Designing a minibinder against an Actinoplanes anti-sigma factor

How does a small protein grip a surface where greasy and charged side chains lie side by side? That is the problem posed by this site on the anti-sigma regulatory factor (a Ser/Thr protein kinase) from Actinoplanes. The site is mostly helical, with leucine, isoleucine and valine set among arginines and glutamates. Covering nonpolar groups is usually rewarding, but taking water away from a charge is costly unless the binder offers it a partner.

Target sequence: MKPPRSAPPPAHAVELRRWSLTSGDDLHAMRSELTGELSDRRLGDGELGERMTLAATELASNALRHGLPPVQVQLLRTPEDLIIAVSDGDVTGVPQSDGDGGLVAGGRGLLIVGAVADDLCWHADGTVKYVWASFLG

Starting binder, 74 residues: SLEDERYLKLFSDNVVELISIVENNPVSAKVKRLLLQFLINYHALVEDPSSKKIKKKLKSLRKQFMAQFKKERQ

The predicted pose of the binder on its target:
């Protein structure tokens, strides 16, 4: 799997919802609330909602395990797509697809996100690092 | 347990295998849907490694994936 390309999240994206996570309990709550948010807005119907929820959970879990809490998870929208963006204060490195930050031994996290998202990117600006995935609606 | 770790390793290898198939072959929406269900259940197993129900589901989903992929190649 290729590493995620480097690009900032689209500047014109509109934030629909944000979560600030410090623990696994916060992660579980975020997963449930994201599922509800997508349903309530009639976004992410069928498989799209499942793909986004899986990606959000994996990216957030990776950031909690290996980043600098608190971790921010944003649900963003552009006219063309929906975006899950995950950020923290650790600006030091490129996200690794084969590290141990994923859901299972062997570091499958970013591989899974790349498989379910239409695009996967990262960006660091000296104060925050973002990893973000886009989903065409 | 050591057995649970062996299952996680097995299904982790299956994740790589199934994703590779989808990336390197023309596949139907049904095959892609089976991959998605496999990945969702793999994630669930990581959170509950001793679940026999999830292990059984993962085995079934891989069998269904491979059977459907093989059928489409005929």

All structures and outcomes here come from computational prediction, and none has been tested experimentally.

The starting binder presents two helices. On helix 1, Ser12, Val16 and Ile19 meet the target's Arg108, Leu111 and Ala115. Helix 2, from Arg33 to Glu47, runs across the target's Glu47, Glu50, Arg51, Leu54, Thr57 and Ile112 and reaches its Arg31. Both chains have a Glu47, so keep them apart. Each step makes one substitution in the working design, the best binder so far, and is judged against it.

Step 1. Leu36Met in the binder is expected to lower affinity for the target sharply. Leu36, on helix 2, lies against the target's Glu47 and Arg51, whose side chains offer nonpolar stems below their charged tips. Methionine keeps only the Arg51 contact, and the hydrogen bond from binder Gln37 to target Glu50 also disappears. Both residues are hydrophobic, so the likely difference is shape: a flexible, unbranched chain may fill this spot less well. Leucine stays.

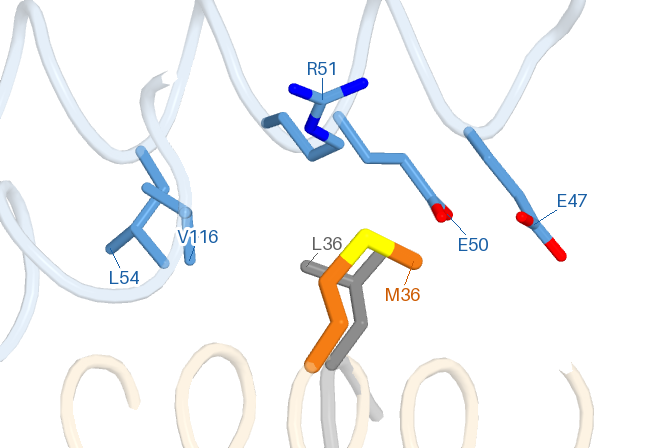
Leu36Met near target Glu47, Glu50, Arg51, Leu54 and Val116, with the old side chain gray, the new one orange and target residues blue, as in all the close-ups. In every panel, a dashed line is a polar contact in that particular model; a bond that most other predictions lack is treated as absent in the text.

Step 2. Under the Leu36Tyr variant, interaction with the target is predicted to be essentially unaffected. Tyrosine preserves the packing on target Glu47 and Arg51 and extends to Val116. The larger ring finds room, but touching an extra residue brings no evident benefit, and the working design keeps leucine.

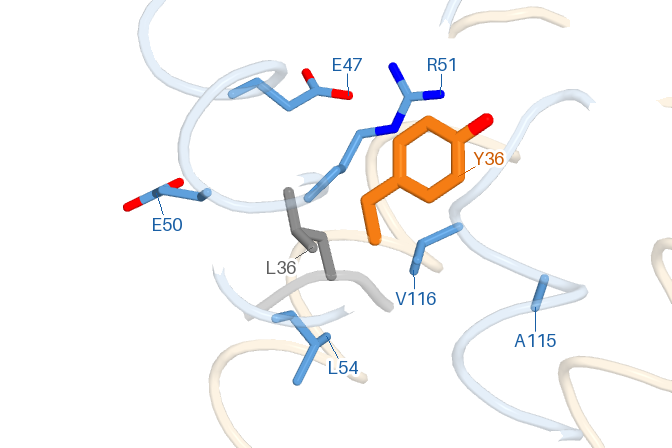
Leu36Tyr with target Glu47, Glu50, Arg51, Leu54, Ala115 and Val116.

Step 3. With Tyr42Phe in place, the modelled binder engages the target about as well as the working design does. Tyr42 on helix 2 rests on target Ile112, whereas phenylalanine rests on the target's loop residue Val104. The hydroxyl therefore seems dispensable while the ring has a nonpolar neighbour. Binder Gln37 again loses its hydrogen bond, this time without penalty, so that loss alone is unlikely to explain step 1. Tyrosine is retained.

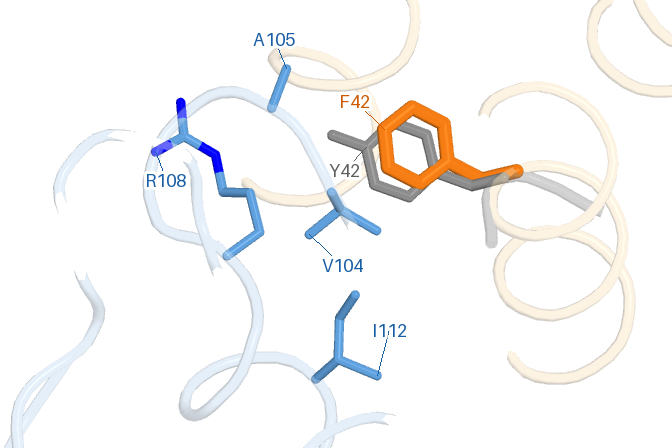
Tyr42Phe beside target Val104, Ala105, Arg108 and Ile112.

Step 4. The prediction for Val16Asp is strongly affinity-reducing. Val16 on helix 1 packs against target Arg108, and aspartate replaces that packing with a salt bridge. Opposite charges look attractive on paper, but a carboxylate must shed water to enter an interface, and it cannot cover the arginine's hydrocarbon stem as valine does. Those costs probably outweigh the new pairing. Valine stays.

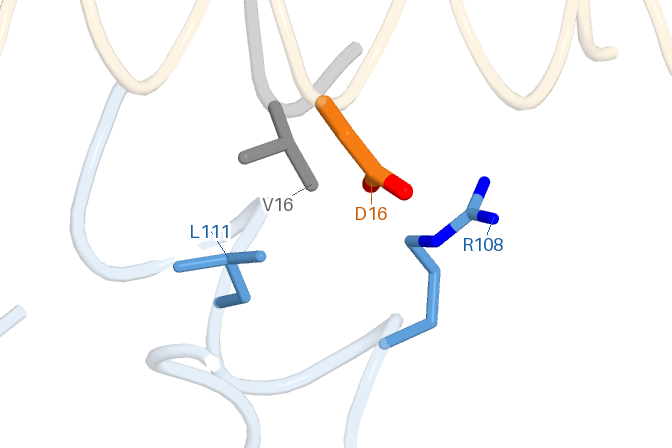
Val16Asp next to target Arg108 and Leu111.

Step 5. Val15Gly is expected to leave affinity roughly intact. Val15 on helix 1 only grazes target Leu111 and Ile112, and glycine makes no lasting contact. Elsewhere, binder Ser12 gains a backbone hydrogen bond to target Arg108, while Gln37 loses its bond to target Glu50. This side chain appears to contribute little, but deleting it offers no advantage, so it remains.

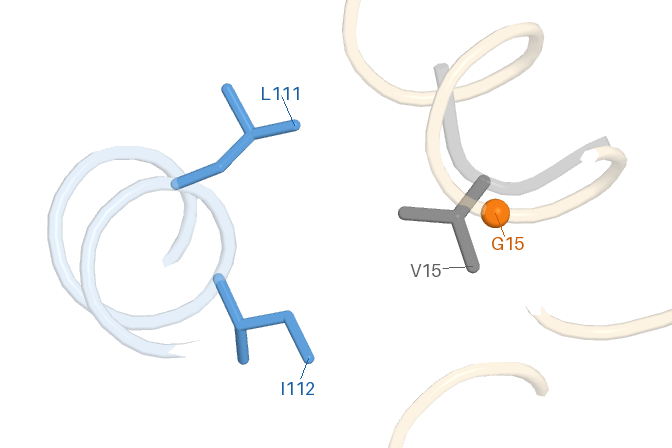
Val15Gly alongside target Leu111 and Ile112.

Step 6. Under the Glu23Gln variant, the computed interaction with the target is favoured. Neither residue at this helix 1 position holds a steady contact with the target, so the contacts do not explain the gain. The substitution removes a negative charge with little change in size, which might matter through longer-range electrostatics or through the binder's own helix. Gln23 enters the working design.

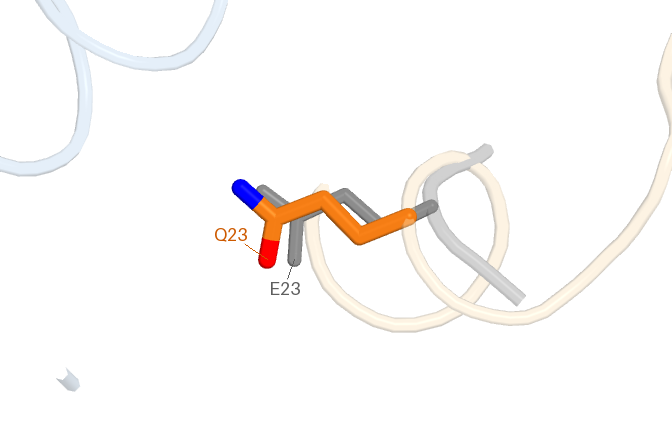
Glu23Gln, with no target residue near enough to be drawn.

Step 7. With Leu36Tyr in place, now alongside Gln23, the target is predicted to be engaged less well than by the working design. Tyrosine again adds target Val116 to the Glu47 and Arg51 contacts that leucine makes. The contacts match step 2 and cannot account for the different outcome. Tyrosine is at best an equal of leucine here, and a neutral result need not carry over to a new background. Leu36 is kept.

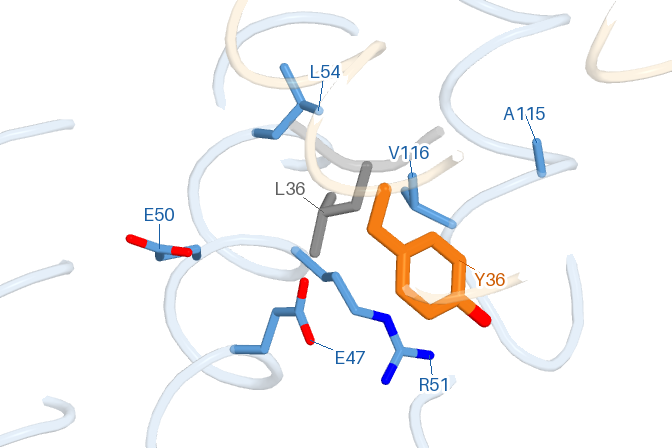
Leu36Tyr in the Gln23 background, among target Glu47, Glu50, Arg51, Leu54, Ala115 and Val116.

Step 8. Ile19Trp is computed to be strongly affinity-reducing. Ile19 on helix 1 sits on a nonpolar patch formed by target Leu111 and Ala115. With tryptophan, the binder has no reliable predicted placement, so there are no new contacts to interpret. Plausibly the indole is too bulky for a spot where the helices approach closely. Isoleucine stays.

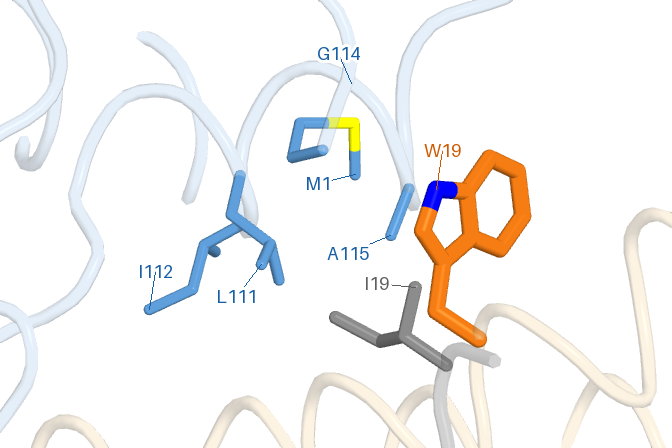
Ile19Trp with target Met1, Leu111, Ile112, Gly114 and Ala115.

Step 9. Val15Trp should, by prediction, leave affinity about where it is. Where valine brushes target Leu111 and Ile112, tryptophan packs against both and against Arg108. Binder Ile19 gains contact with target Ile112, but binder Tyr42 loses it, and the Gln37 hydrogen bond goes too. Gains and losses may cancel. Since both glycine and tryptophan are tolerated, position 15 looks like a forgiving edge of the interface. Valine is retained.

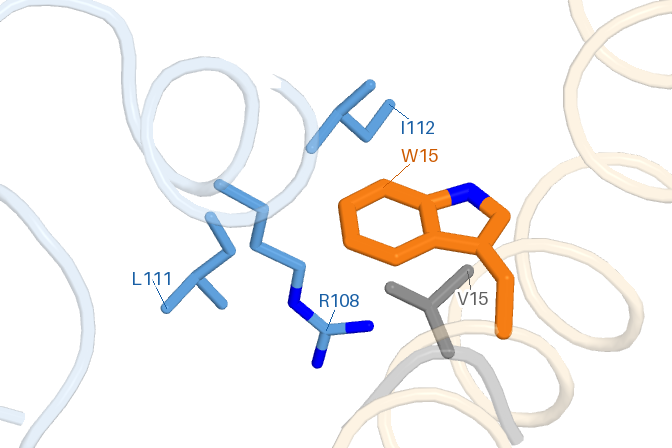
Val15Trp beside target Arg108, Leu111 and Ile112.

Step 10. Under the Tyr42Trp variant, interaction with the target is predicted to be heavily disfavoured. Tyrosine lies on target Ile112, but the tryptophan variant yields no trustworthy arrangement of the complex. Taken with step 3, this suggests that the space accepts a single six-membered ring but not a fused pair. Tyr42 stays.

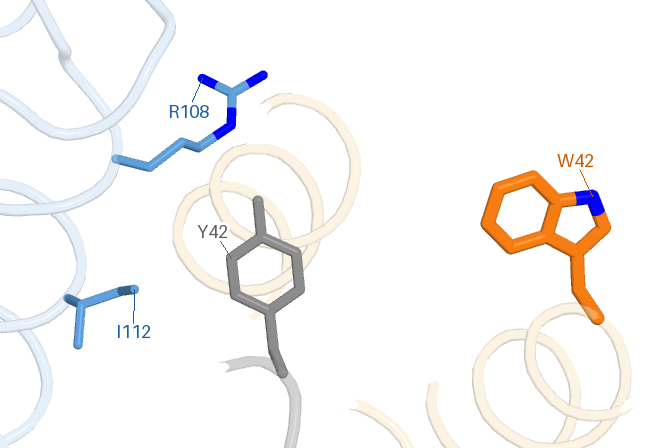
Tyr42Trp laid onto the earlier design's pose, with target Arg108 and Ile112.

Step 11. With Ile40Asn in place, the target is expected to be engaged about as well as by the working design. Ile40 on helix 2 packs against target Glu50. The polar asparagine gives that up and only skims Leu54, and binder Gln37 loses its bond to Glu50. Neither contact with this glutamate seems essential. With nothing gained, isoleucine remains.

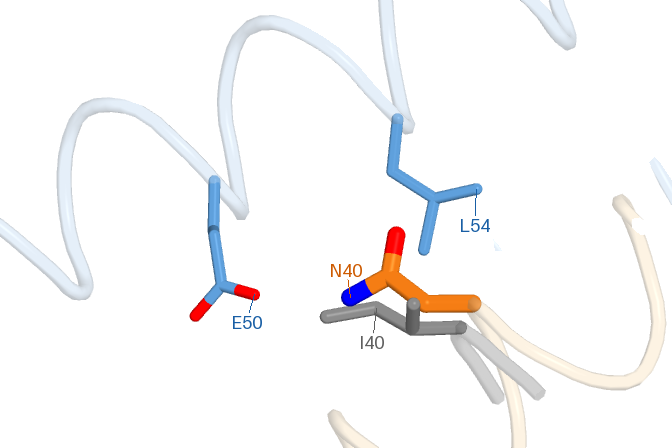
Ile40Asn near target Glu50 and Leu54.

Step 12. The prediction for Leu36Gly is strongly affinity-reducing. Glycine removes the side chain that covers target Glu47 and Arg51, and the binder no longer settles into a dependable position. Lost packing and a more flexible helix 2 could both contribute, since glycine is a poor helix former. The substitution is dropped.

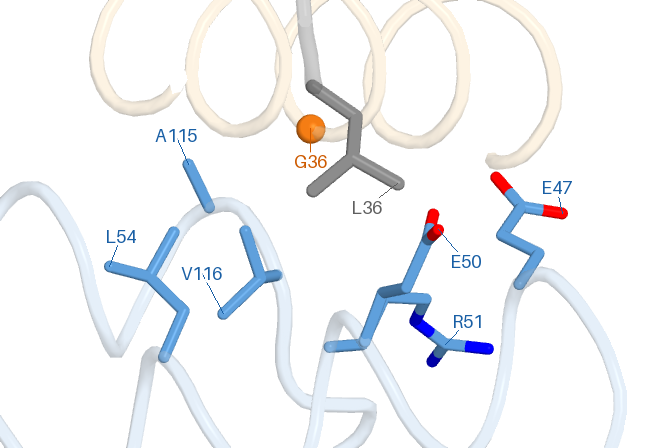
Leu36Gly with target Glu47, Glu50, Arg51, Leu54, Ala115 and Val116.

Step 13. Leu36Ala is expected to lower affinity sharply. Alanine touches target Arg51 and Val116 instead of leucine's Glu47 and Arg51, and the binder shifts. On helix 2, Gln37 gains a hydrogen bond to target Glu47, and Leu39 reaches target Leu54. On helix 1, Ser12 and Val16 lose target Arg108, and Ile19 loses Leu111. Alanine suits helices, so flexibility alone is an unlikely explanation for this position's sensitivity. Leucine's size and shape seem to set how both helices sit, and it stays.

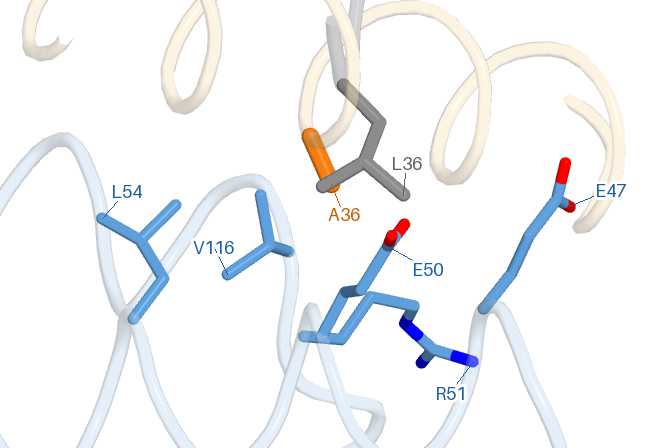
Leu36Ala among target Glu47, Glu50, Arg51, Leu54 and Val116.

Step 14. Under the His43Phe variant, the modelled interaction is strongly disfavoured. In the working design, His43 on helix 2 hydrogen bonds to target Arg31 and Glu58 while packing on Leu54 and Thr57. Phenylalanine merely lies against Glu58. Binder Val15 gains packing on target Ile112, and Gln37 loses its hydrogen bond. A ring with no polar atoms probably shields the carboxylate from water without giving it a partner. Histidine is kept.

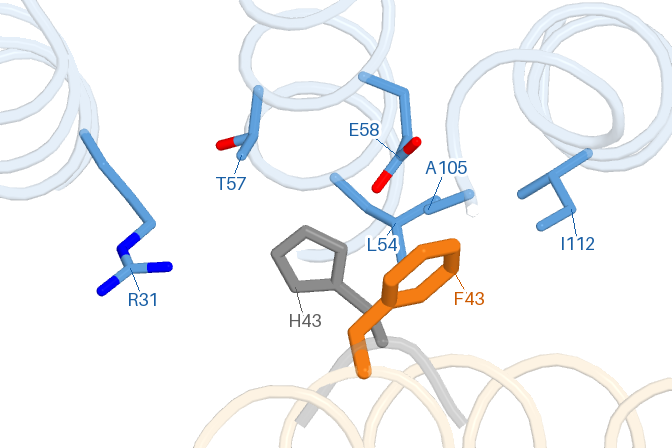
His43Phe with target Arg31, Leu54, Thr57, Glu58, Ala105 and Ile112.

Step 15. With Leu39Tyr in place, the target is predicted to be engaged far worse than by the working design. Leu39 on helix 2 packs on target Ile112. Tyrosine keeps that contact, adds Leu54 and Glu58, and hydrogen bonds to Glu58, but the binder now sits in a different pose. The richer contacts belong to a rearranged complex, which suggests that the ring does not fit the original one. Leucine stays.

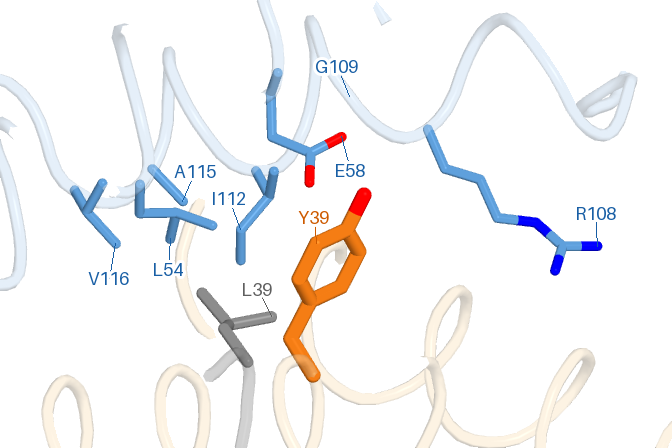
Leu39Tyr amid target Leu54, Glu58, Arg108, Gly109, Ile112, Ala115 and Val116.

Step 16. His43Arg is computed to be affinity-enhancing. Arginine preserves histidine's packing on target Leu54 and Thr57, and exchanges the hydrogen bonds to Arg31 and Glu58 for a salt bridge with Glu58. Binder Val15 also gains packing on target Arg108 and Ile112, and binder Glu47 on target His28. Arginine seems to meet both demands of this spot, with a stem for packing and a charged tip for the carboxylate. Compare step 4, where a salt bridge came at the expense of packing. Arg43 joins Gln23 in the working design.

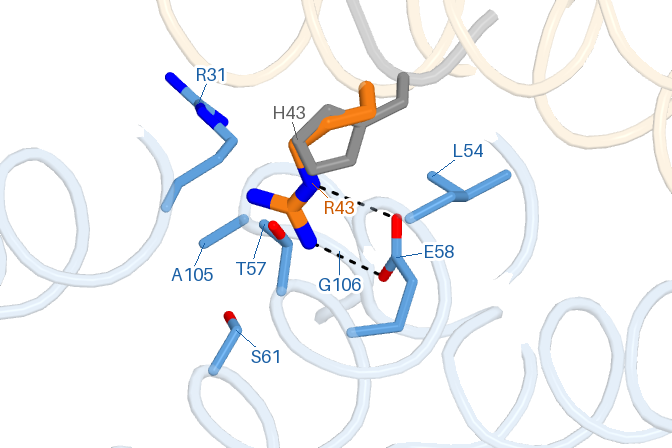
His43Arg with target Arg31, Leu54, Thr57, Glu58, Ser61, Ala105 and Gly106.

Step 17. Arg33Met is expected to leave affinity largely intact. Arg33 on helix 2 packs against target Glu47, which methionine only brushes. The salt bridge that this pair forms in the starting complex is already absent from the working design, which may be why the charge is not missed. Arginine is retained.

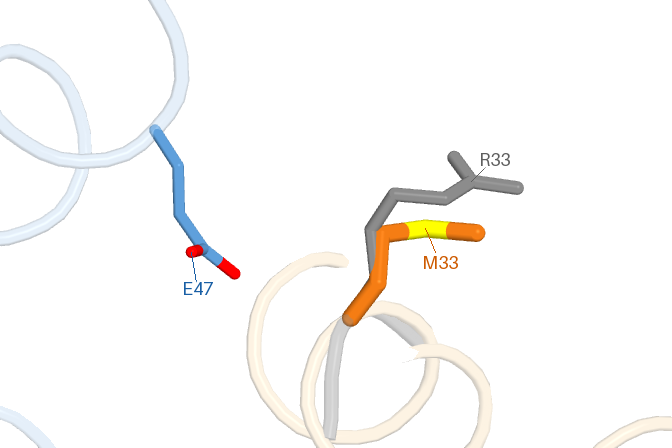
Arg33Met beside target Glu47.

Step 18. Under the Gln23Arg variant, interaction with the target is predicted to be about the same. Glutamine now grazes target Met1, and the longer arginine also skims Leu111, Gly114 and Ala115 without packing firmly. That neutral and positive residues perform alike fits the idea that step 6 helped by removing a negative charge, though it does not prove it. Gln23 stays.

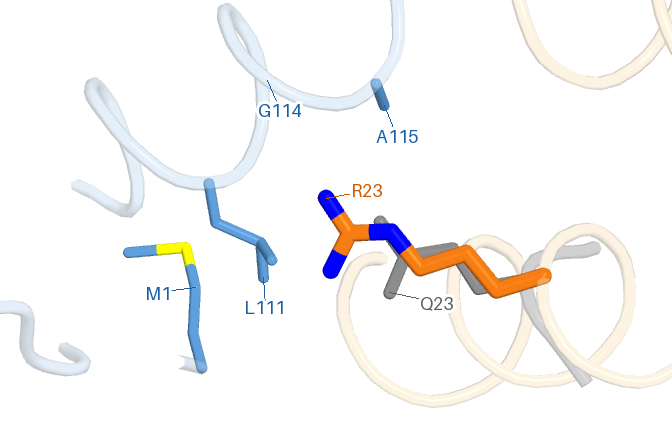
Gln23Arg near target Met1, Leu111, Gly114 and Ala115.

Step 19. With Ile40Leu in place, the modelled binder engages the target about as well as the working design does. Leucine keeps isoleucine's contact with target Glu50 and adds Leu54. As in step 11, the outcome appears insensitive to the packing at this position, and isoleucine remains.

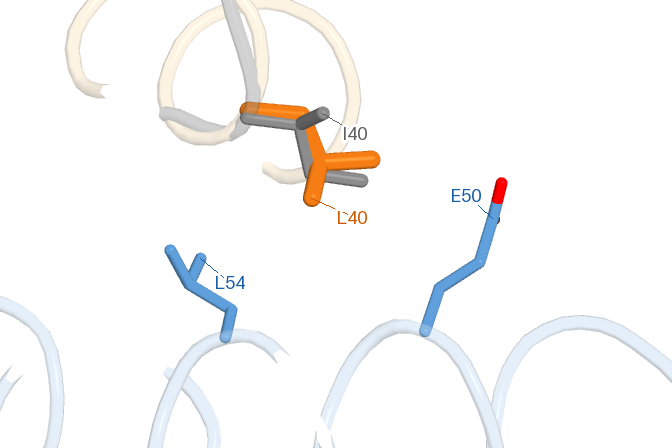
Ile40Leu next to target Glu50 and Leu54.

The best design overall is Glu23Gln/His43Arg. It is predicted to bind far better than the starting binder, and its interface is modelled with confidence.

Final sequence: SLEDERYLKLFSDNVVELISIVQNNPVSAKVKRLLLQFLINYRALVEDPSSKKIKKKLKSLRKQFMAQFKKERQ

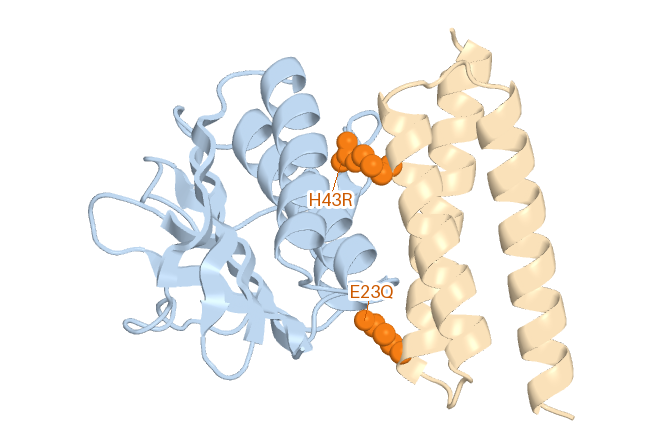
The whole final complex, with the target pale blue, the binder pale orange and the side chains that differ from the start as orange spheres.

What does this target want? The predictions favour a core of moderately sized nonpolar side chains. Binder Val16 and Ile19 cover the target's Arg108, Leu111, Ile112 and Ala115, while Leu39 and a single aromatic ring at position 42 complete the patch. Binder Leu36 lies on target Glu47 and Arg51, and none of the replacements tried improves on it. Position 43 does best with arginine, which packs on target Leu54 and Thr57 and pairs with Glu58.

Around this core, binder Ser12 and Asp13 make polar contacts with target Arg108, and binder Glu47 pairs with target Arg31, though no substitution probes these positions. Binder positions 15, 33 and 40 tolerate the changes tried, and position 23 favours glutamine or arginine over glutamate.

The predictions argue against aspartate at binder position 16, tryptophan at 19 or 42, tyrosine at 39, phenylalanine at 43, and small or unbranched residues at 36. They favour pairing a target charge where the packing and the pose can be preserved, and give little reason to add contacts for their own sake.